Redesigning a two-helix minibinder against the flagellar protein FliT, mutation by mutation

The target is FliT from Bacillaceae, a flagellar protein best known as a chaperone for the filament cap protein FliD; the chain used here may be only one domain of it. The binder is a 76-residue minibinder, two helices joined by a loop. All structures and outcomes here were computed, so every change in binding is a prediction and none was measured. Each mutant was compared with the running best and replaced it only if it was predicted to bind better; otherwise the next mutant started from the same design as before.

Target sequence: MEELLKGIYELTVKMKHCLHVGDFEDFEKLTDERNTLMSKVDEMKIKEKNYVYSSQEQQWLKNTLTIDQHMAPLLEEKLIETRVLLNQLKKQKQVSQQYRPIITQTSGIFLDSKR

Starting binder sequence: RARLEYSLDDPDEYKALESIARLARRFKVFQYEFERLVAGDEDDDDVGEAELEAARQAFRIAERYIDDSIDLLDLI

Predicted complex (target, then binder):
Amino acid sequence: MEELLKGIYELTVKMKHCLHVGDFEDFEKLTDERNTLMSKVDEMKIKEKNYVYSSQEQQWLKNTLTIDQHMAPLLEEKLIETRVLLNQLKKQKQVSQQYRPIITQTSGIFLDSKR
Amino acid sequence: RARLEYSLDDPDEYKALESIARLARRFKVFQYEFERLVAGDEDDDDVGEAELEAARQAFRIAERYIDDSIDLLDLI
């Protein structure tokens, strides 16, 4: 159990670093590895009815939560940046549709005579 | 999920839950906005394709983080 929880902590530290440097592909790879270890912890807890973590095991979990908590603001910043980019794209498309070639917009009326 | 919300005696668990909840609310709003934009974008002229791909990546990593952080809290 302790080695699995230590491994989860170590992967979480690497995941946070990936977010800081913008290495999102490695972030996803490390997330898959961490998920695998969490599944193994769940399997061990199923085998042992009412499993109780030791003090050291609880410490690894708390340290992991602290690092994970620091990742949340980094991801929130990424989502905010993404929202800004999408709003700019939406405005560009709205302006482009408003300034569609005069032929296209006036052609609804004009082309009835030129068909 | 209700079971995660009453772990208020541990300040680290409370902070983690609060951070995940805030991120999940923001993710839900932004995902809705993205889905509306993509539903109206059917052209293949590559206009905004880099922005759309960056958005897909951002939503994928945020969704993975939210789901995995909930699983991490459930281990406790």

The site on the target is almost entirely helical. Its greasy part includes Phe24, Phe27, Met38, Leu65, Leu75, Leu79 and Leu86, and around these sit charged residues such as Glu28, Asp68, Glu76, Arg83 and Lys93. In the starting design, binder helix 1 ran along the target's Leu75 to Lys90 stretch, with Phe30 and Phe34 on the leucines and Arg22 and Arg26 paired with Glu76. Helix 2 covered Phe24, Phe27, Met38 and Leu65.

The first mutant combined arginine 26 to leucine, in helix 1, with serine 69 to methionine, in helix 2. Arg26 had packed against the target's Glu76 and Ile80 and formed a salt bridge with Glu76, while Ser69 had hydrogen-bonded to the target's Asp68. The double mutant was expected to be a weaker binder. Leu26 still touched Glu76 but could not pair with its charge, and Met69 only packed against Asp68. Losing polar partners for two acidic residues probably hurt, though the two mutations can't be separated.

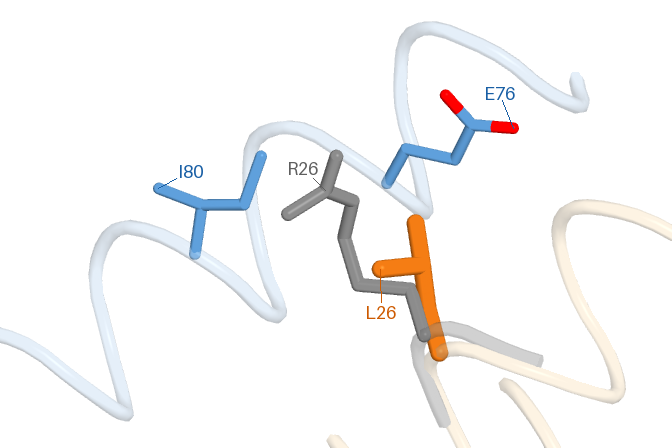
Arginine 26 to leucine near the target's Glu76 and Ile80, with the old side chain in gray, the new one in orange and the target's residues in blue. Each close-up shows one of several predicted models, with close polar atoms joined by dashes; some don't hold up in repeat predictions, and the text doesn't count them.

Next came valine 29 to glutamate in helix 1, at a position with no steady contact to the target. The mutant was predicted to bind about as well as the running best. Glu29 made no steady contact either, which probably explains why even a change from greasy to charged mattered so little.

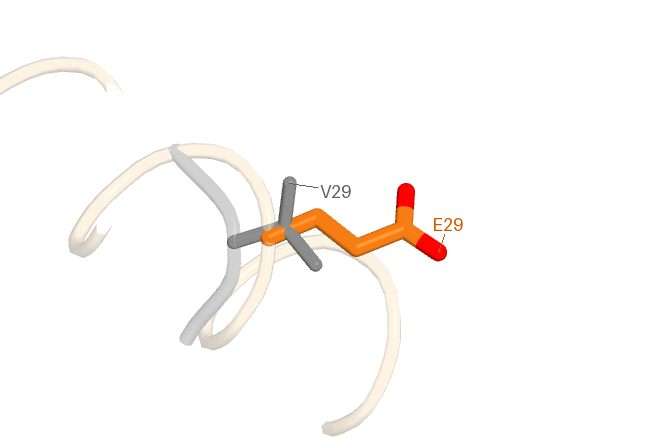
Valine 29 to glutamate, with no target residue close enough to be drawn.

The next mutation was tyrosine 65 to phenylalanine, in helix 2. Tyr65 lay against the target's Asp68, Met71, Ala72 and Leu75, and its side chain hydrogen-bonded to both the side chain and the backbone of Asp68. The mutant was a better predicted binder and became the running best. Phe65 gave up both hydrogen bonds but kept all four packing contacts. A likely reason is that a purely nonpolar ring suits this mostly greasy pocket, with no hydroxyl to bury.

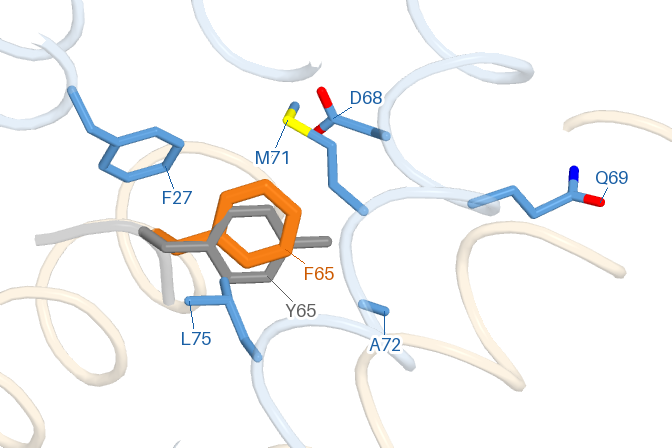
Tyrosine 65 to phenylalanine among the target's Phe27, Asp68, Gln69, Met71, Ala72 and Leu75.

Aspartate 45 to glutamine and leucine 73 to threonine were then tried together. Asp45, in the loop, had no steady contact; Leu73, in helix 2, packed against the target's Leu65. This was a far poorer predicted binder, and the model no longer placed it reliably on the target, so there are no new contacts to read. Swapping a greasy side chain for a smaller, more polar one opposite Leu65 is a plausible cause, but the pair was never split.

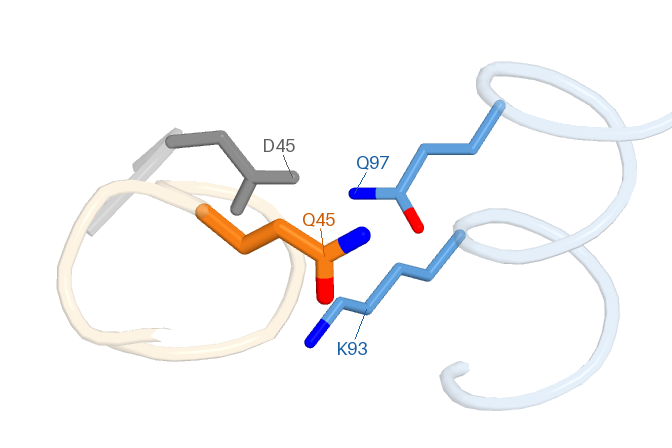
Aspartate 45 to glutamine, laid onto the earlier design's pose, near the target's Lys93 and Gln97.

Another double mutant paired alanine 55 to leucine with leucine 73 to isoleucine, both in helix 2. Ala55 sat against the target's Leu86, and Leu73 against Leu65. The mutant was expected to be a weaker binder, even though Leu55 now reached Thr82 and Leu85 as well as Leu86, and Ile73 kept Leu65. Crowding from the larger residue 55 may outweigh its extra contacts, but isoleucine 73 could share the blame.

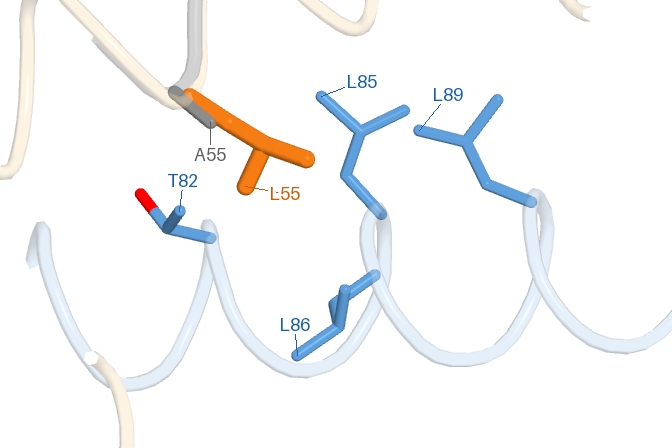
Alanine 55 to leucine beside the target's Thr82, Leu85, Leu86 and Leu89.

In helix 1, glutamate 33 to leucine was combined with leucine 37 to methionine. Glu33 had formed a salt bridge with the target's Arg83, and Leu37 had packed against Leu86 and Lys90. Together they made a poorer predicted binder. Leu33 merely lay against Arg83, and Met37 held Leu86 but let go of Lys90. Leaving Arg83 without its acidic partner is a reasonable explanation, though methionine 37 may have contributed.

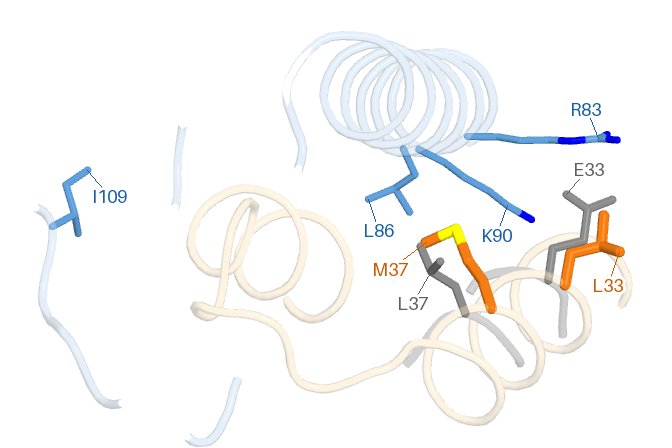
Leucine 37 to methionine and glutamate 33 to leucine near the target's Arg83, Leu86, Lys90 and Ile109.

Lysine 15 to arginine and leucine 23 to arginine, also in helix 1, came next. Lys15 had rested on the target's Gln69, and Leu23 on Ala72, Leu75 and Glu76. The prediction was again for weaker binding. Arg15 had no steady contact, Arg23 kept only Ala72, and the neighboring Arg22 lost its salt bridge with Glu76. A charged side chain probably suits the greasy surface at Ala72 and Leu75 badly, although the lysine change was not tested separately.

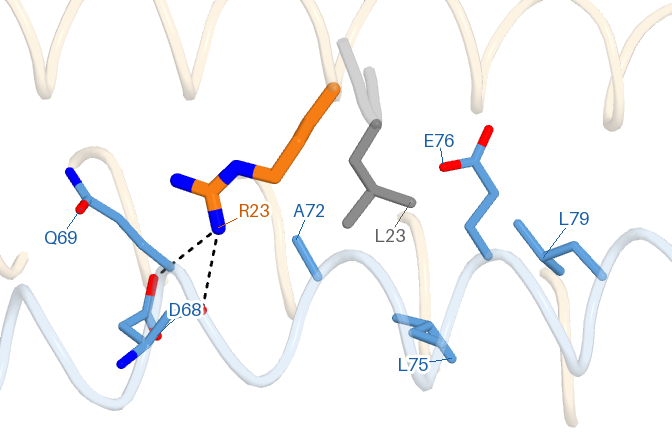
Leucine 23 to arginine near the target's Asp68, Gln69, Ala72, Leu75, Glu76 and Leu79.

The following mutant carried isoleucine 61 to arginine and leucine 72 to phenylalanine in helix 2. Ile61 had packed against the target's Phe24, Phe27 and Glu28, and Leu72 against Met38, Thr64 and Leu65. Predicted binding fell by a large margin. On paper the contacts looked good: Arg61 gained a salt bridge with Glu28, and Phe72 added Leu61. A charge pressed between two phenylalanines may cost more than that salt bridge returns, but this pair alone can't show which mutation did the damage.

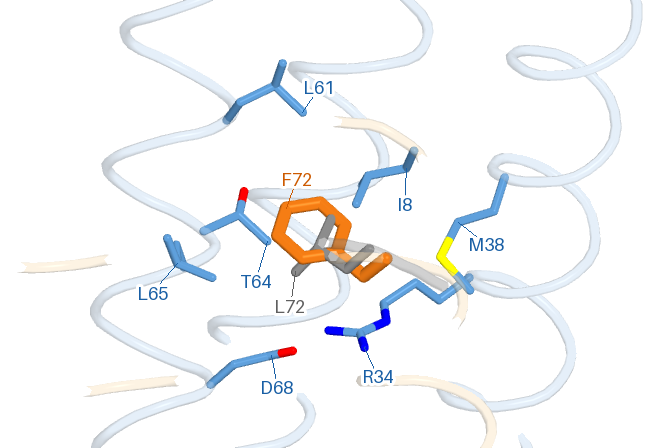
Leucine 72 to phenylalanine near the target's Ile8, Arg34, Met38, Leu61, Thr64, Leu65 and Asp68.

Position 55 was then changed alone, alanine 55 to phenylalanine, starting from the small side chain that sat on the target's Leu86. This mutant was a poorer predicted binder. Phe55 touched Thr82 as well as Leu86, while nearby Ala58 lost its contact with Lys78. The likely problem is bulk, with a large ring forced in where the helices run close together.

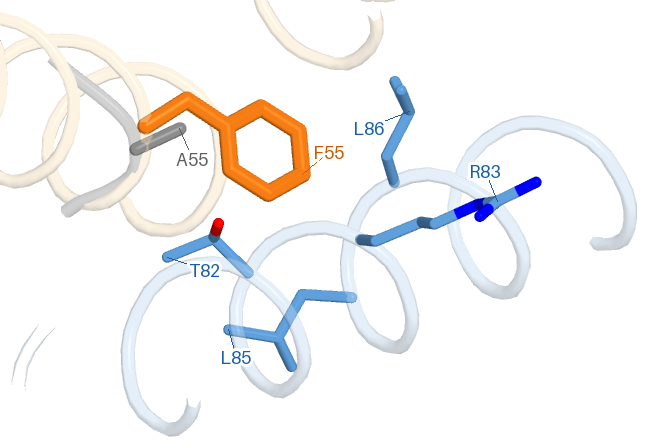
Alanine 55 to phenylalanine beside the target's Thr82, Arg83, Leu85 and Leu86.

Leucine 52 to tyrosine, in helix 2, and isoleucine 76 to glutamate, at the tail of the chain, were tried as a pair. Leu52 had packed against the target's Leu89, and Ile76 against Leu61 and Leu65. The double mutant was expected to be a much weaker binder, with no trustworthy placement on the target and hence no contacts to compare. Putting a negative charge opposite two leucines is an obvious suspect, but tyrosine 52 can't be cleared.

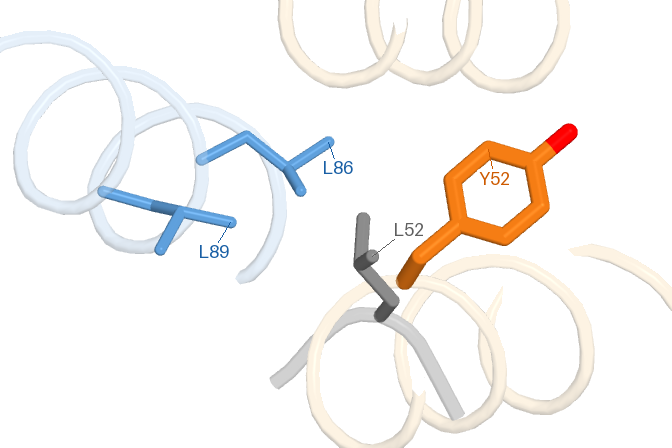
Leucine 52 to tyrosine, laid onto the earlier design's pose, near the target's Leu86 and Leu89.

Arginine 22 to histidine was next combined with phenylalanine 65 to serine. Arg22 had packed against and salt-bridged the target's Glu76; Phe65 had covered Asp68, Met71, Ala72 and Leu75. The result was a poorer predicted binder. His22 kept a hydrogen bond to Glu76, but Ser65 made only faint contact with Phe27 and Leu75. Serine is too small and polar to fill the space of a phenyl ring, which probably accounts for at least part of the loss.

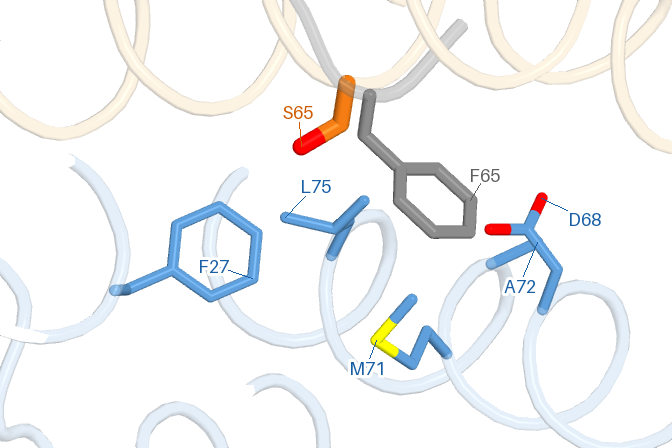
Phenylalanine 65 to serine among the target's Phe27, Asp68, Met71, Ala72 and Leu75.

Another pair joined aspartate 45 to tyrosine, in the loop, with isoleucine 61 to alanine. Asp45 had no steady contact, and Ile61 lay on the target's Phe24, Phe27 and Glu28. Predicted binding was essentially unchanged. Tyr45 found no steady contact, and Ala61 still touched both phenylalanines. Ala58 and Phe65 each picked up a contact with one of those rings, which may have made up for the smaller side chain.

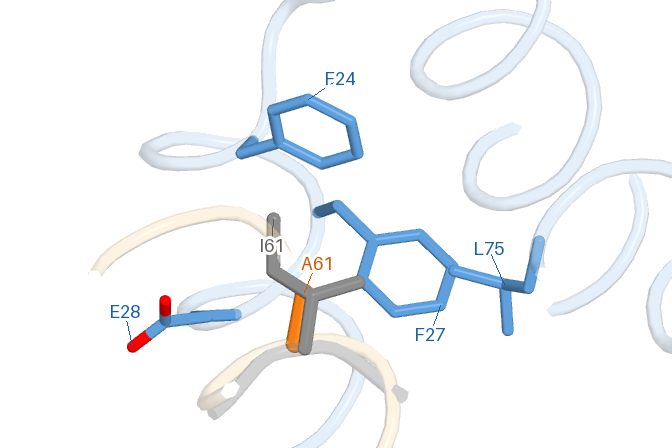
Isoleucine 61 to alanine near the target's Phe24, Phe27, Glu28 and Leu75.

Alanine 55 to valine was tried alone, a modest enlargement over the target's Leu86. It, too, was expected to be a weaker binder. Val55 kept Leu86 and added Thr82, and no contact was lost, so the contacts don't explain the result. Tight space at this position remains the best guess.

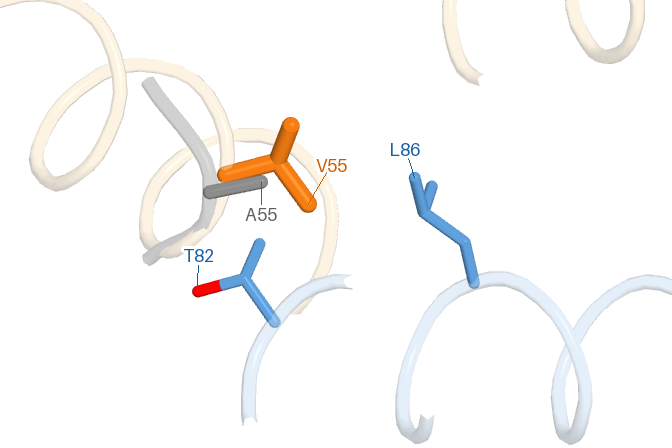
Alanine 55 to valine beside the target's Thr82 and Leu86.

The next mutant combined serine 19 to arginine, in helix 1, with aspartate 68 to serine, in helix 2. Ser19 had packed against the target's Gln69, while the binder's Asp68 had hydrogen-bonded to Asn35 and packed against Met38. The pair was a better predicted binder and became the running best. Arg19 stayed on Gln69, and Ser68 hydrogen-bonded to both Arg34 and Asn35. The added hydrogen bond may have helped, but neither mutation was tested alone.

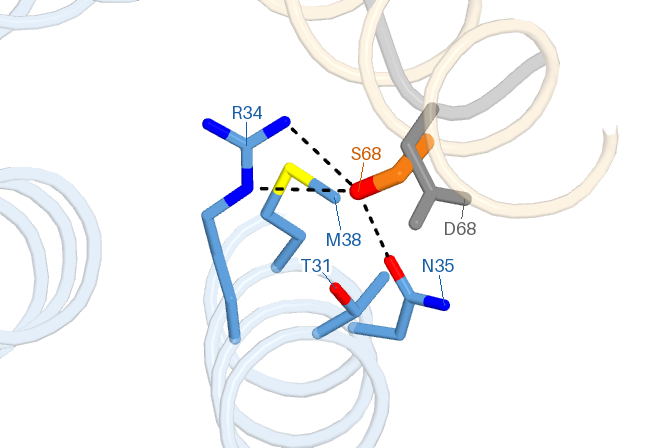
Aspartate 68 to serine near the target's Thr31, Arg34, Asn35 and Met38.

Leucine 72 to phenylalanine returned, this time by itself. Leu72 packed against the target's Met38, Thr64 and Leu65. The mutant was predicted to bind about equally well. Phe72 kept those contacts and added Ile8 and Leu61, while contacts elsewhere were lost, perhaps balancing the gain. This suggests that arginine 61 mattered more in the earlier pair, although the background had changed since then.

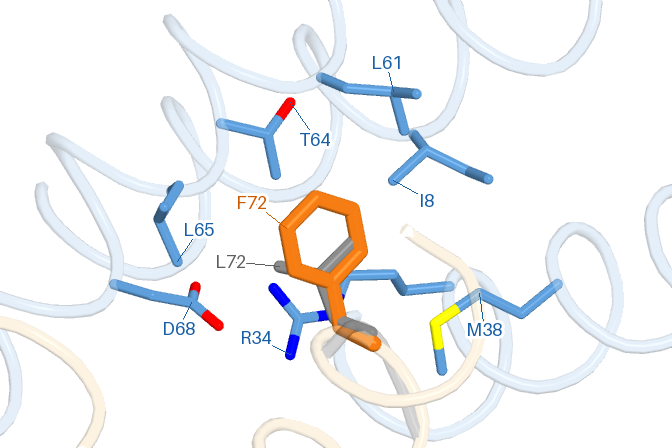
Leucine 72 to phenylalanine, tested alone, near the target's Ile8, Arg34, Met38, Leu61, Thr64, Leu65 and Asp68.

Glutamate 51 to threonine and serine 69 to methionine, both in helix 2, were then combined. Glu51 had packed against the target's Leu85, and Ser69 had hydrogen-bonded to Asp68. This was a far poorer predicted binder. Thr51 kept Leu85 and gained Leu89, whereas Met69 lost the hydrogen bond. That loss is the clearer clue, but it seems small for so large a drop.

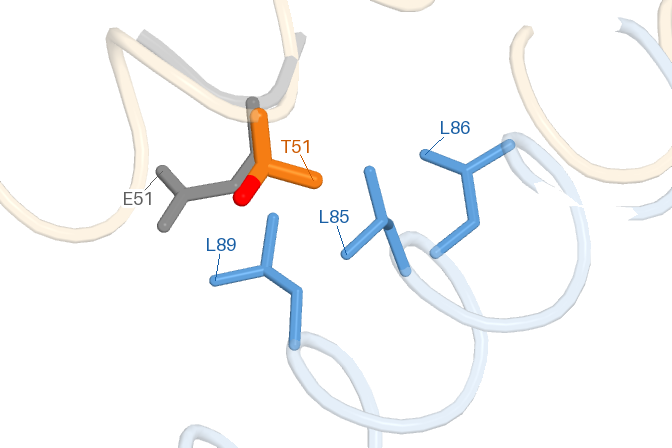
Glutamate 51 to threonine near the target's Leu85, Leu86 and Leu89.

Aspartate 12 to glutamate kept the charge in helix 1 and lengthened the side chain. Asp12 had been only loosely near the target's Lys62 and Gln69. No real change in binding was predicted. Glu12 was just as loosely placed, near Leu65, Thr66 and Gln69, so a marginal contact had simply been exchanged for another.

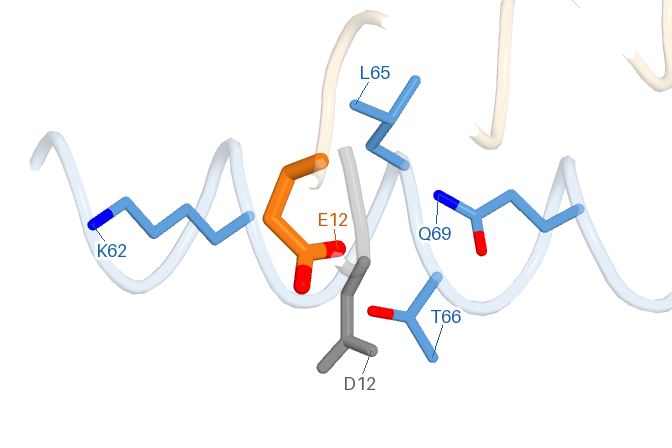
Aspartate 12 to glutamate near the target's Lys62, Leu65, Thr66 and Gln69.

Isoleucine 76 to leucine changed the shape of a greasy side chain that packed against the target's Leu61 and Leu65. The mutant came out level with the running best. Leu76 kept Leu61 but not Leu65, while the binder's Leu75 gained Leu61. Similar size and greasiness probably made the swap nearly neutral.

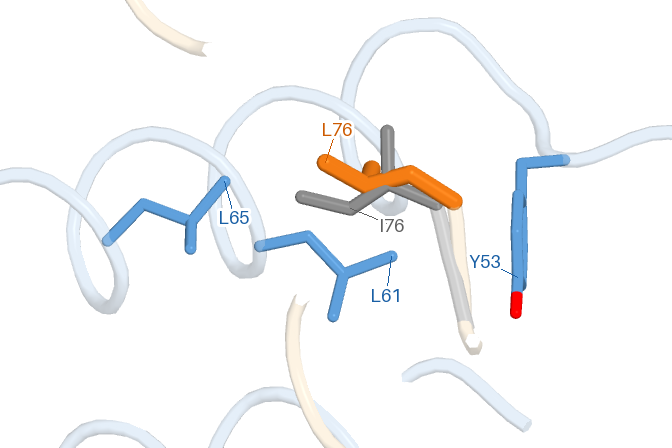
Isoleucine 76 to leucine near the target's Tyr53, Leu61 and Leu65.

The overall best was therefore the design carrying tyrosine 65 to phenylalanine, serine 19 to arginine and aspartate 68 to serine. It was expected to be a far stronger binder than the starting design.

Final binder sequence: RARLEYSLDDPDEYKALERIARLARRFKVFQYEFERLVAGDEDDDDVGEAELEAARQAFRIAERFIDSSIDLLDLI

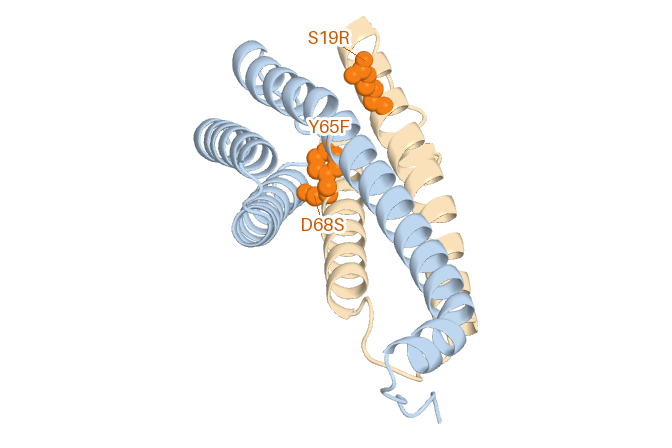
The whole final complex, with the target in pale blue, the binder in pale orange and the side chains that differ from the start as orange spheres.

What this target seems to want is a greasy two-helix face with charges placed at its edges. In helix 1, the predictions favor a nonpolar residue at 23, over Ala72 and Leu75, with Arg22 and Arg26 facing Glu76 and Glu33 facing Arg83, though the changes there were all tested in pairs. Phe27, Phe30 and Phe34 also line this face, but were never varied. In helix 2, position 65 favors a nonpolar aromatic ring: phenylalanine beat tyrosine on its own, and serine did poorly in a pair. Position 61 tolerated alanine beside Phe24 and Phe27, while arginine there accompanied a large loss. Position 72 accepted leucine or phenylalanine, and 76 isoleucine or leucine; a charge at 76 is best avoided, with the caution that it was tested alongside another mutation. Position 55 should stay small, since valine and phenylalanine each did worse alone and leucine did worse in a pair. At 68 and 69, small polar serines facing Arg34, Asn35 and Asp68 are favored, and methionine at 69 appeared in two weaker pairs. Position 29, away from the interface, looks free to change.